Reading side-chain swaps in a nanobody against a lipoprotein

The target is a lipoprotein, possibly a single domain of it: MKGKILLLLLLMAGCVNATPPSKLNTCAAWMETYQQFHPDDKDTSILLSDFEGELKRLDLFSVDQIENALDLPMMLTAADNSPQTKKDLMYCRGIAQDFVGVSK

The starting nanobody, numbered sequentially rather than by an antibody scheme: EVQLVESGGGLVQPGGSLTLSCAASGSIGNIFKMAWYRQAPGKKRELVAEIYPNGDTNYMDSVKGRFTISRDNAKNSVYLQMNSLRAEDTAVYYCAAAKPYRSRGGYDHWGQGTLVTVSS

Predicted starting complex, target first:
């Protein structure tokens, strides 16, 4: 009983510290831009929803912060289909795994 | 906050040329895409041309081969070179800009417009 209550409280508290908000904002903006240039890639719509959901769960969702999280080089990689595009997609996919398994 | 100011509109004869310019100011470091729209009296505002940061462009069919959009990413300035102008090109031309995410494919910043009149 006491260990289960303590574990539940630690899980609720620990989820807050897994991923910096700047990475959540950047990946949300990057994934939305990527979807504009890759409309047939259905898997990325799930990732955008995951980042938006985590920001909302943390009470950190802000369109202003998301839209200001990208710079020109990042927008260019989202618009491309290069090795760097794939690295950035894999990076955001990996970030999502840090909080999806913990947050659910 | 983004402000867009158009210039270069005027009266021109059919077959003539005009260059429209749009200067962006304010929070411009993350402008994603820019465009020219136009609206003729009694008609809906329509996309004329748009340009992305990677240089990709889209044009409405009736202006392809006649109009060229270009962009200076450092200034976030956008230009429309209009050649072989026709009477049906007469409209108020609007500069538009979008930031990532917020617009989700649309445009959220607009200029006041510049009038182009093509008449003999």
């Amino acid at each position: 009983m006491k260990g289960k209550i303590l574990l539940l409280l630690l899980l609720m508290a620990g989820c807050v510290n897994a991923t910096p908000p700047s990475k959540l904002n950047t990946c949300a903006a990057w994934m939305e831009t990527y979807q504009q240039f890759h409309p047939d890639d259905k898997d990325t719509s799930i990732l955008l929803s995951d980042f938006e959901g985590e920001l909302k769960r943390l009470d950190l969702f802000s369109v202003d912060q998301i839209e200001n999280a990208l710079d020109l080089p990042m927008m260019l990689t989202a618009a491309d289909n290069s090795p760097q595009t794939k690295k950035d997609l894999m990076y955001c996919r990996g970030i999502a795994q840090d909080f999806v398994g913990v947050s659910k | 906050e983004v402000q867009l100011v158009e210039s270069g509109g005027g009266l021109v004869q059919p077959g003539g040329s005009l260059t429209l310019s749009c200067a962006a100011s304010g929070s411009i470091g993350n402008i994603f895409k820019m465009a020219w729209y136009r609206q003729a009296p009694g008609k809906k505002r329509e996309l004329v041309a748009e340009i992305y940061p990677n240089g990709d462009t889209n044009y409405m069919d009736s202006v392809k081969g006649r109009f060229t959009i270009s962009r200076d990413n450092a200034k976030n300035s956008v230009y429309l070179q209009m050649n072989s102008l026709r009477a049906e090109d007469t409209a108020v031309y609007y500069c538009a800009a979008a930031k990532p995410y917020r617009s989700r494919g649309g445009y959220d910043h607009w200029g006041q417009g510049t009038l182009v009149t093509v008449s003999s």

Nothing here is measured: every structure and outcome is a computed prediction.

Binder residue Y52, in the CDR2 loop, rests against F37 on a target helix. Does Y52I leave binding unchanged?

Prediction: No, computed binding goes down. The mutant cannot be placed on the target with confidence, so its contacts are unknown. Isoleucine keeps the position hydrophobic, but a branched chain may be a poor substitute for one aromatic ring lying against another.

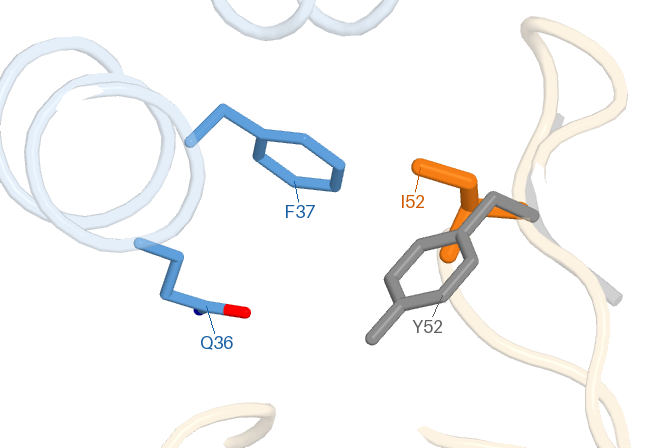
Y52I beside target Q36 and F37, with the old side chain gray, the new one orange and target residues blue. Only one of the repeated predictions is pictured each time, with dashes for its possible hydrogen bonds; only those that persist from model to model count as bonds in the text.

In the binder's CDR3, P100 touches the target's L70 and M75. Does P100Y hurt or help binding?

Prediction: It hurts badly, and the starting design stays ahead. No reliable binding arrangement emerges. Tyrosine is much larger than proline and frees the backbone, so crowding or a changed loop shape could be responsible.

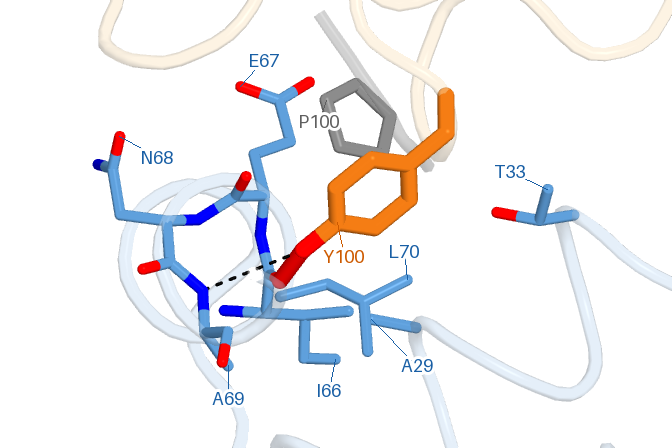
P100Y among target A29, T33 and the stretch from I66 to L70.

Back in CDR2, Y52N puts a small amide in place of the ring that meets target F37. Could this cost the binder some of its grip?

Prediction: Yes, the modelled grip loosens. N52 still reaches F37, while binder P100 loses target L70. A short polar side chain probably offers the phenylalanine less useful surface than tyrosine does.

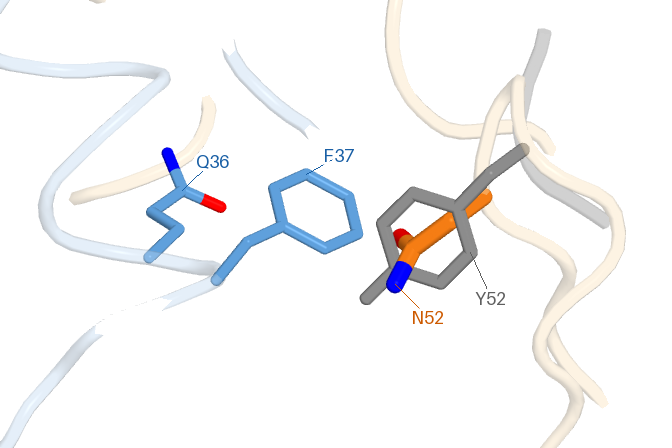
Y52N with target Q36 and F37.

Y52V offers the same target ring, F37, a small hydrophobic partner instead. Does it improve binding?

Prediction: No, it makes predicted binding worse. V52 keeps the F37 contact, though binder Y101 no longer nestles against target E52. With isoleucine, asparagine and valine all falling short, the position seems to favor a broad aromatic face, and Y52 stays.

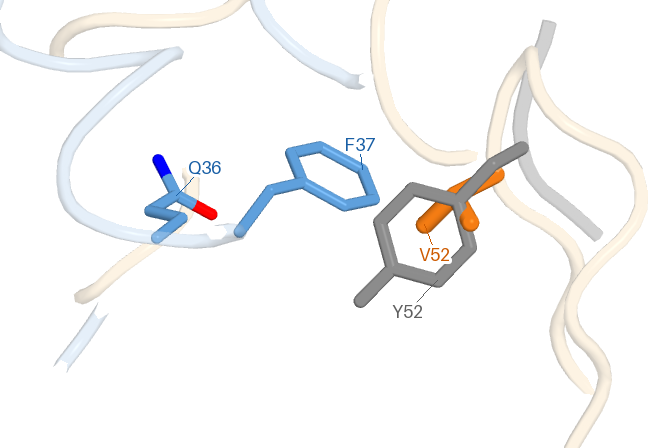
Y52V next to target Q36 and F37.

Binder Y101, in CDR3, lies against target E32, E52, F61, V63 and I66, with a hydrogen bond to E52 and a backbone hydrogen bond to E32. Does Y101F, which removes only the hydroxyl, leave binding unchanged?

Prediction: No, expected binding drops. F101 keeps those neighbors and adds target E67, which also gains a backbone hydrogen bond from binder R102, but the bonds to E32 and E52 disappear. A large ring beside these glutamates may be worthwhile only if it can bond to them.

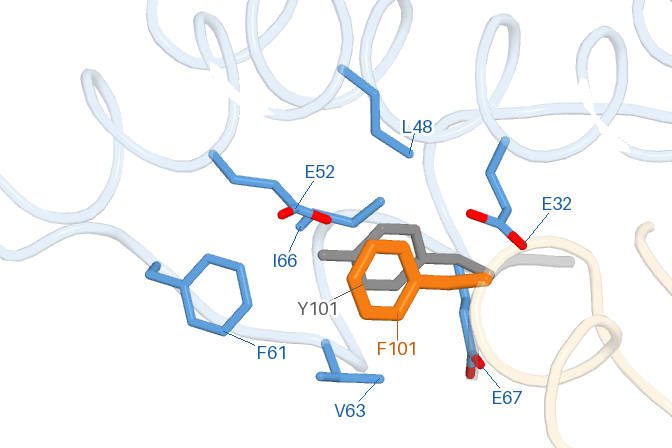
Y101F surrounded by target E32, E52, F61, V63, I66 and E67.

In CDR1, binder N30 hydrogen-bonds to target N68 and to the backbone of E67. Does N30V hurt or help binding?

Prediction: It helps, and this mutant becomes the best design so far. V30 gives up those bonds and settles against target D71, L72 and M75, where a loop meets a helix. Binder P53 shifts from L72 to M75, and binder P100 draws back from L70 and M75. Covering this largely hydrophobic patch probably repays more than hydrogen bonds that water could also supply.

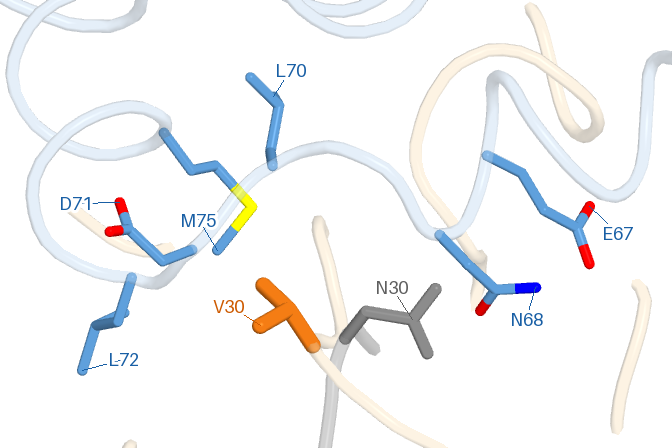
N30V near target E67, N68, L70, D71, L72 and M75.

With V30 carried forward, K99 in the binder's CDR3 leans on target E67 and hydrogen-bonds to N68. Could K99N weaken the binder's hold?

Prediction: Yes, the computed hold weakens. N99 still touches E67 but loses N68. The loop also rearranges: P100 regains target L70 and M75, Y101 leaves target F61 and moves its backbone bond from E32 to E67, and R102 loses its salt bridge to E67. Lysine's reach and positive charge likely suit this acidic surface.

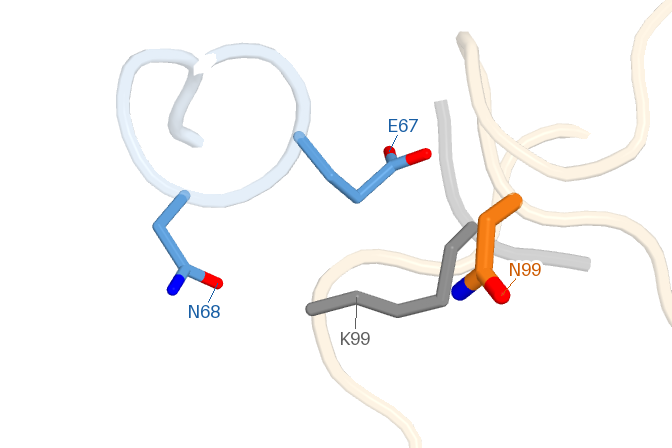
K99N beside target E67 and N68.

Further along CDR3, binder R104 contacts target E32 and forms a salt bridge with E52. Does R104L improve binding?

Prediction: No, the modelled effect is roughly neutral, and R104 is kept. Leucine retains the E32 contact without the salt bridge. Meanwhile binder S103 gains a hydrogen bond to target Q36, and binder Y101 reaches E67, which may offset the loss.

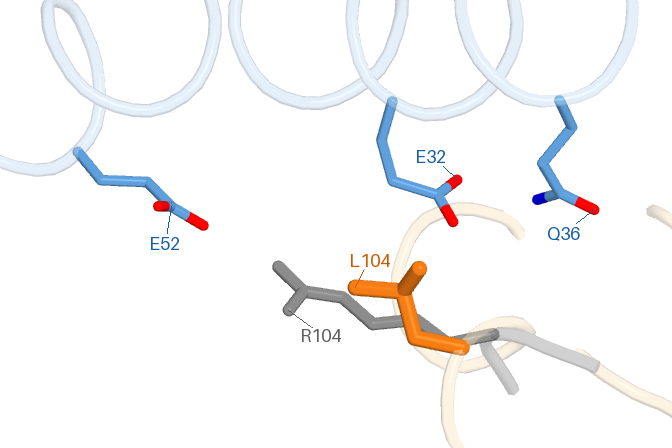
R104L with target E32, Q36 and E52.

In the best design so far, binder P100 only grazes target T33, E67, L70 and M75. Does P100V leave binding unchanged?

Prediction: No, predicted binding goes up, and V100 is carried forward with V30. It sits against target E32 and T33 and makes a backbone hydrogen bond to Q36. Binder I28 now meets target N68, while binder Y101 leaves F61 and switches its backbone bond from E32 to E67. Valine restores the backbone NH that proline lacks without tyrosine's bulk, which plausibly lets the loop seat better.

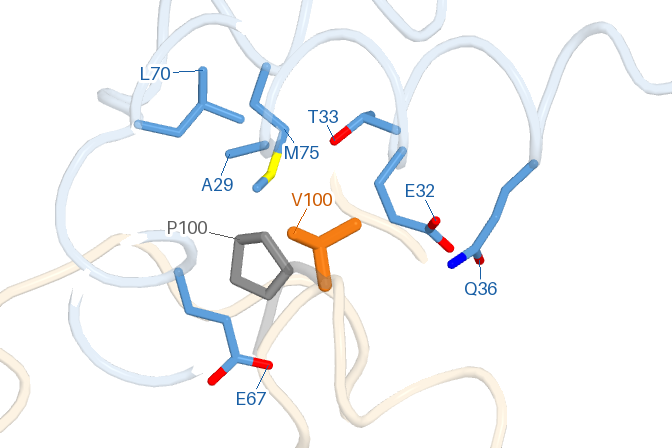
P100V among target E32, T33, Q36, E67, L70 and M75.

In this reseated loop, binder R104 lies along target E32 and Q36, and its salt bridge now goes to E32. Does R104M hurt or help binding?

Prediction: It hurts a great deal. Methionine is long but uncharged, and it merely brushes E32 and Q36. Leucine is tolerated before P100V, so the charge may matter more in the new arrangement, although the two swaps differ in both side chain and background.

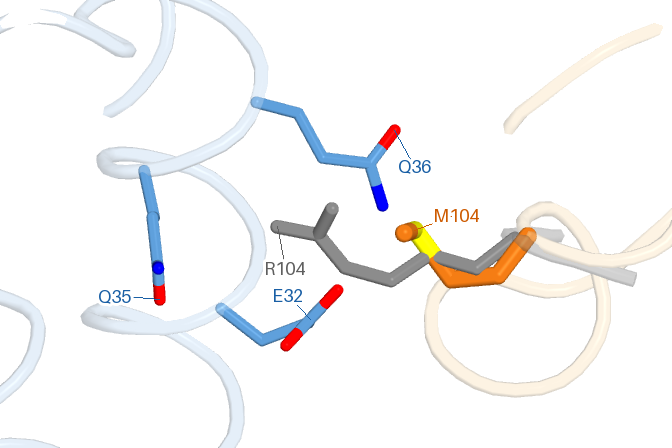
R104M alongside target E32, Q35 and Q36.

Binder F32, in CDR1, is tucked among the target's helical residues T33, Q36, F37 and M75. Could F32I cost the binder some grip?

Prediction: Yes, the expected grip loosens sharply, and no trustworthy complex is found. Isoleucine is hydrophobic too, so the loss suggests that the site needs the reach and flat shape of the ring.

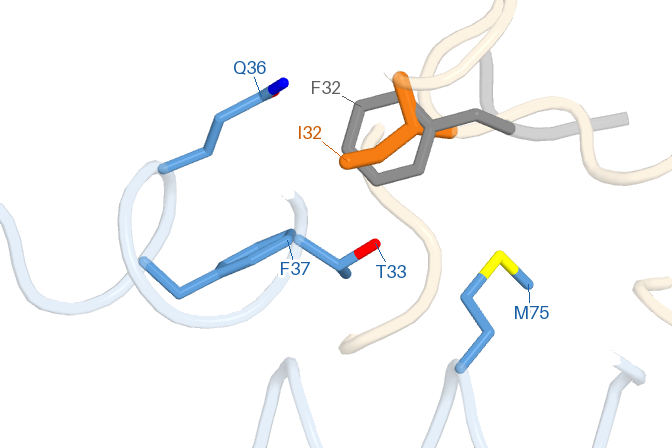
F32I amid target T33, Q36, F37 and M75.

Binder Y101 now contacts target E32, E52, V63, I66 and E67, hydrogen-bonding to E52 and, through the backbone, to E67. Does Y101V improve binding?

Prediction: Yes, computed binding improves, and V101 joins V30 and V100. It lets go of E32 and E52 but keeps V63, I66 and E67, backbone bond included. Binder G29 gains a backbone hydrogen bond to target N68 and binder R102 closes onto E67, while binder F32 loses T33. Unlike phenylalanine, tried in an earlier background, valine may cover the hydrophobic spot without pressing a nonpolar ring against E32 and E52.

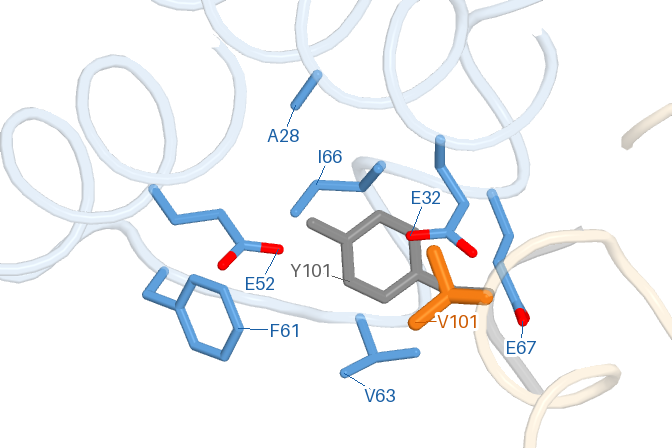
Y101V with target E32, E52, F61, V63, I66 and E67.

Next in CDR3, binder R102 rests on target V63 and E67, forms salt bridges with D64 and E67, and makes a backbone hydrogen bond to E67. Does R102H leave binding unchanged?

Prediction: No, modelled binding falls. Histidine still touches and hydrogen-bonds to E67, but the salt bridges and V63 contact vanish, as does binder G29's bond to target N68. Being shorter and mostly neutral, histidine probably cannot serve both acids.

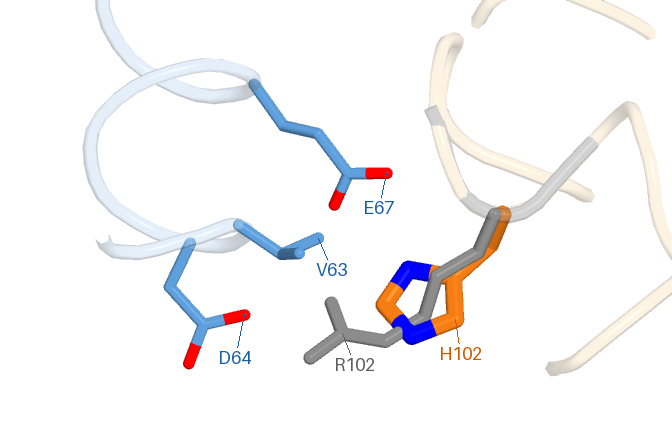
R102H facing target V63, D64 and E67.

R102G removes altogether the side chain that spans target V63, D64 and E67. Does it hurt or help binding?

Prediction: It hurts, so R102 stays. Glycine keeps only the backbone bond to E67, and binder G29 again loses target N68. Together with the histidine mutant, this suggests that arginine's long, charged side chain adds something the backbone cannot.

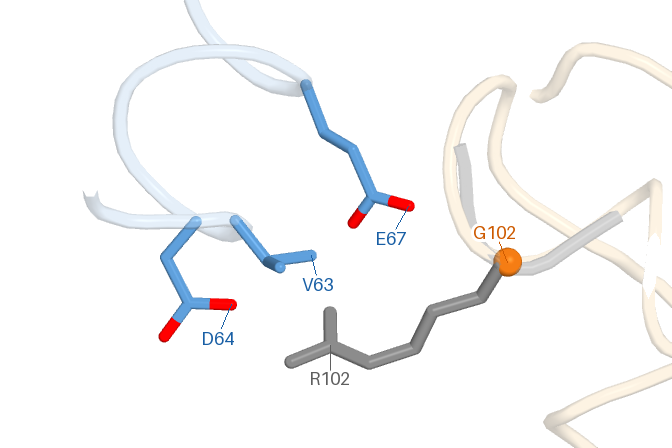
R102G beside target V63, D64 and E67.

Binder F32 currently touches target Q36, F37 and M75. Could F32K, which brings a flexible, charged chain, loosen the binder's hold?

Prediction: Yes, the predicted hold is far weaker, and the mutant's position on the target is uncertain. Burying a charge beside F37 and M75 is likely costly, though the isoleucine mutant suggests that losing the ring is damaging in itself.

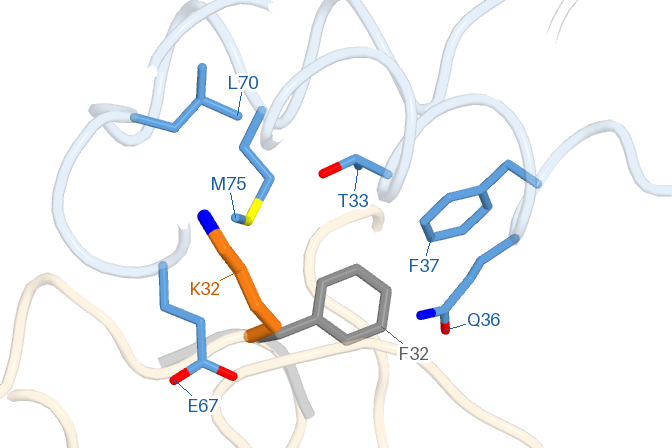
F32K laid onto the earlier design's pose, near target T33, Q36, F37 and M75.

Binder K99 still lies against target E67 and hydrogen-bonds to N68. Does the hydrophobic swap K99L improve binding?

Prediction: No, it makes expected binding much worse. L99 touches E67, and binder V100 gains a backbone bond there, but target N68 loses its links to binder positions 28, 29 and 99. Binder R102 also slips off V63. As with asparagine, the missing long, positively charged side chain is the likely cause.

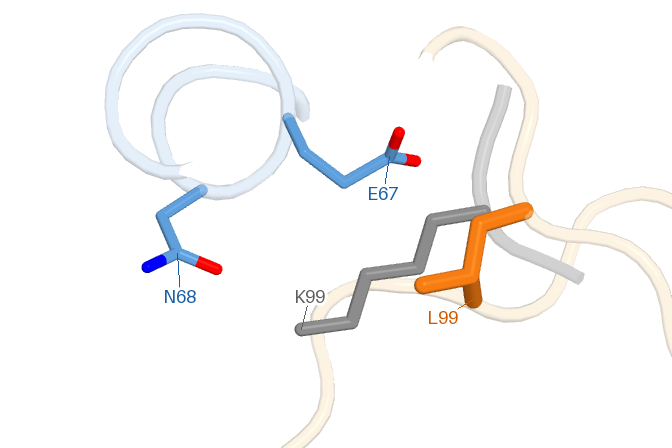
K99L next to target E67 and N68.

In CDR2, binder N54 sits against the target's helical residues F37 and A79. Does N54D, similar in shape but negatively charged, leave binding unchanged?

Prediction: No, computed binding drops steeply, and N54 stays. There is no dependable structure whose contacts could explain this. One possibility is that a carboxylate pays heavily for shedding water beside nonpolar residues.

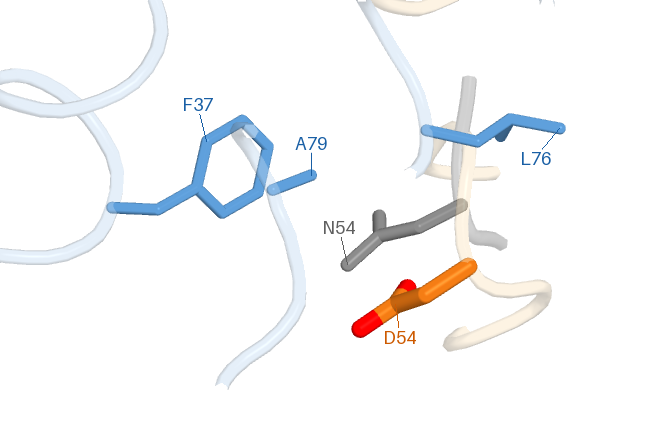
N54D near target F37, L76 and A79.

The best design overall carries N30V, P100V and Y101V. It ranks far above the start, with a confidently predicted interface. Its sequence is: EVQLVESGGGLVQPGGSLTLSCAASGSIGVIFKMAWYRQAPGKKRELVAEIYPNGDTNYMDSVKGRFTISRDNAKNSVYLQMNSLRAEDTAVYYCAAAKVVRSRGGYDHWGQGTLVTVSS

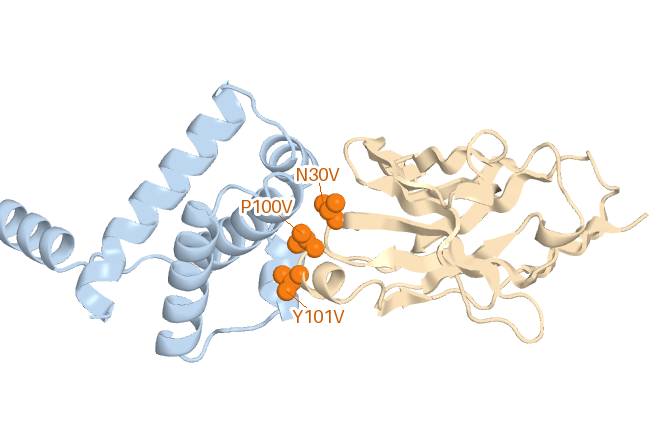
The final complex, with the target pale blue, the binder pale orange and side chains that differ from the start as orange spheres.

Against this target, the predictions favor a binder that covers the hydrophobic surface around target F37, L72 and M75 with CDR1 and CDR2. That means valine at binder position 30, aromatic rings at 32 and 52, and a neutral asparagine at 54. In CDR3, they favor compact valines at 100 and 101, which fit against the target helices while making backbone hydrogen bonds to Q36 and E67.

Around those valines, the predictions favor long, positive side chains: K99 for target E67 and N68, R102 for D64 and E67, and, once V100 is present, R104 for E32. They argue against removing those charges, trading the rings at 32 and 52 for nonaromatic side chains, putting a bulky ring at 100, or bringing a charge next to target F37.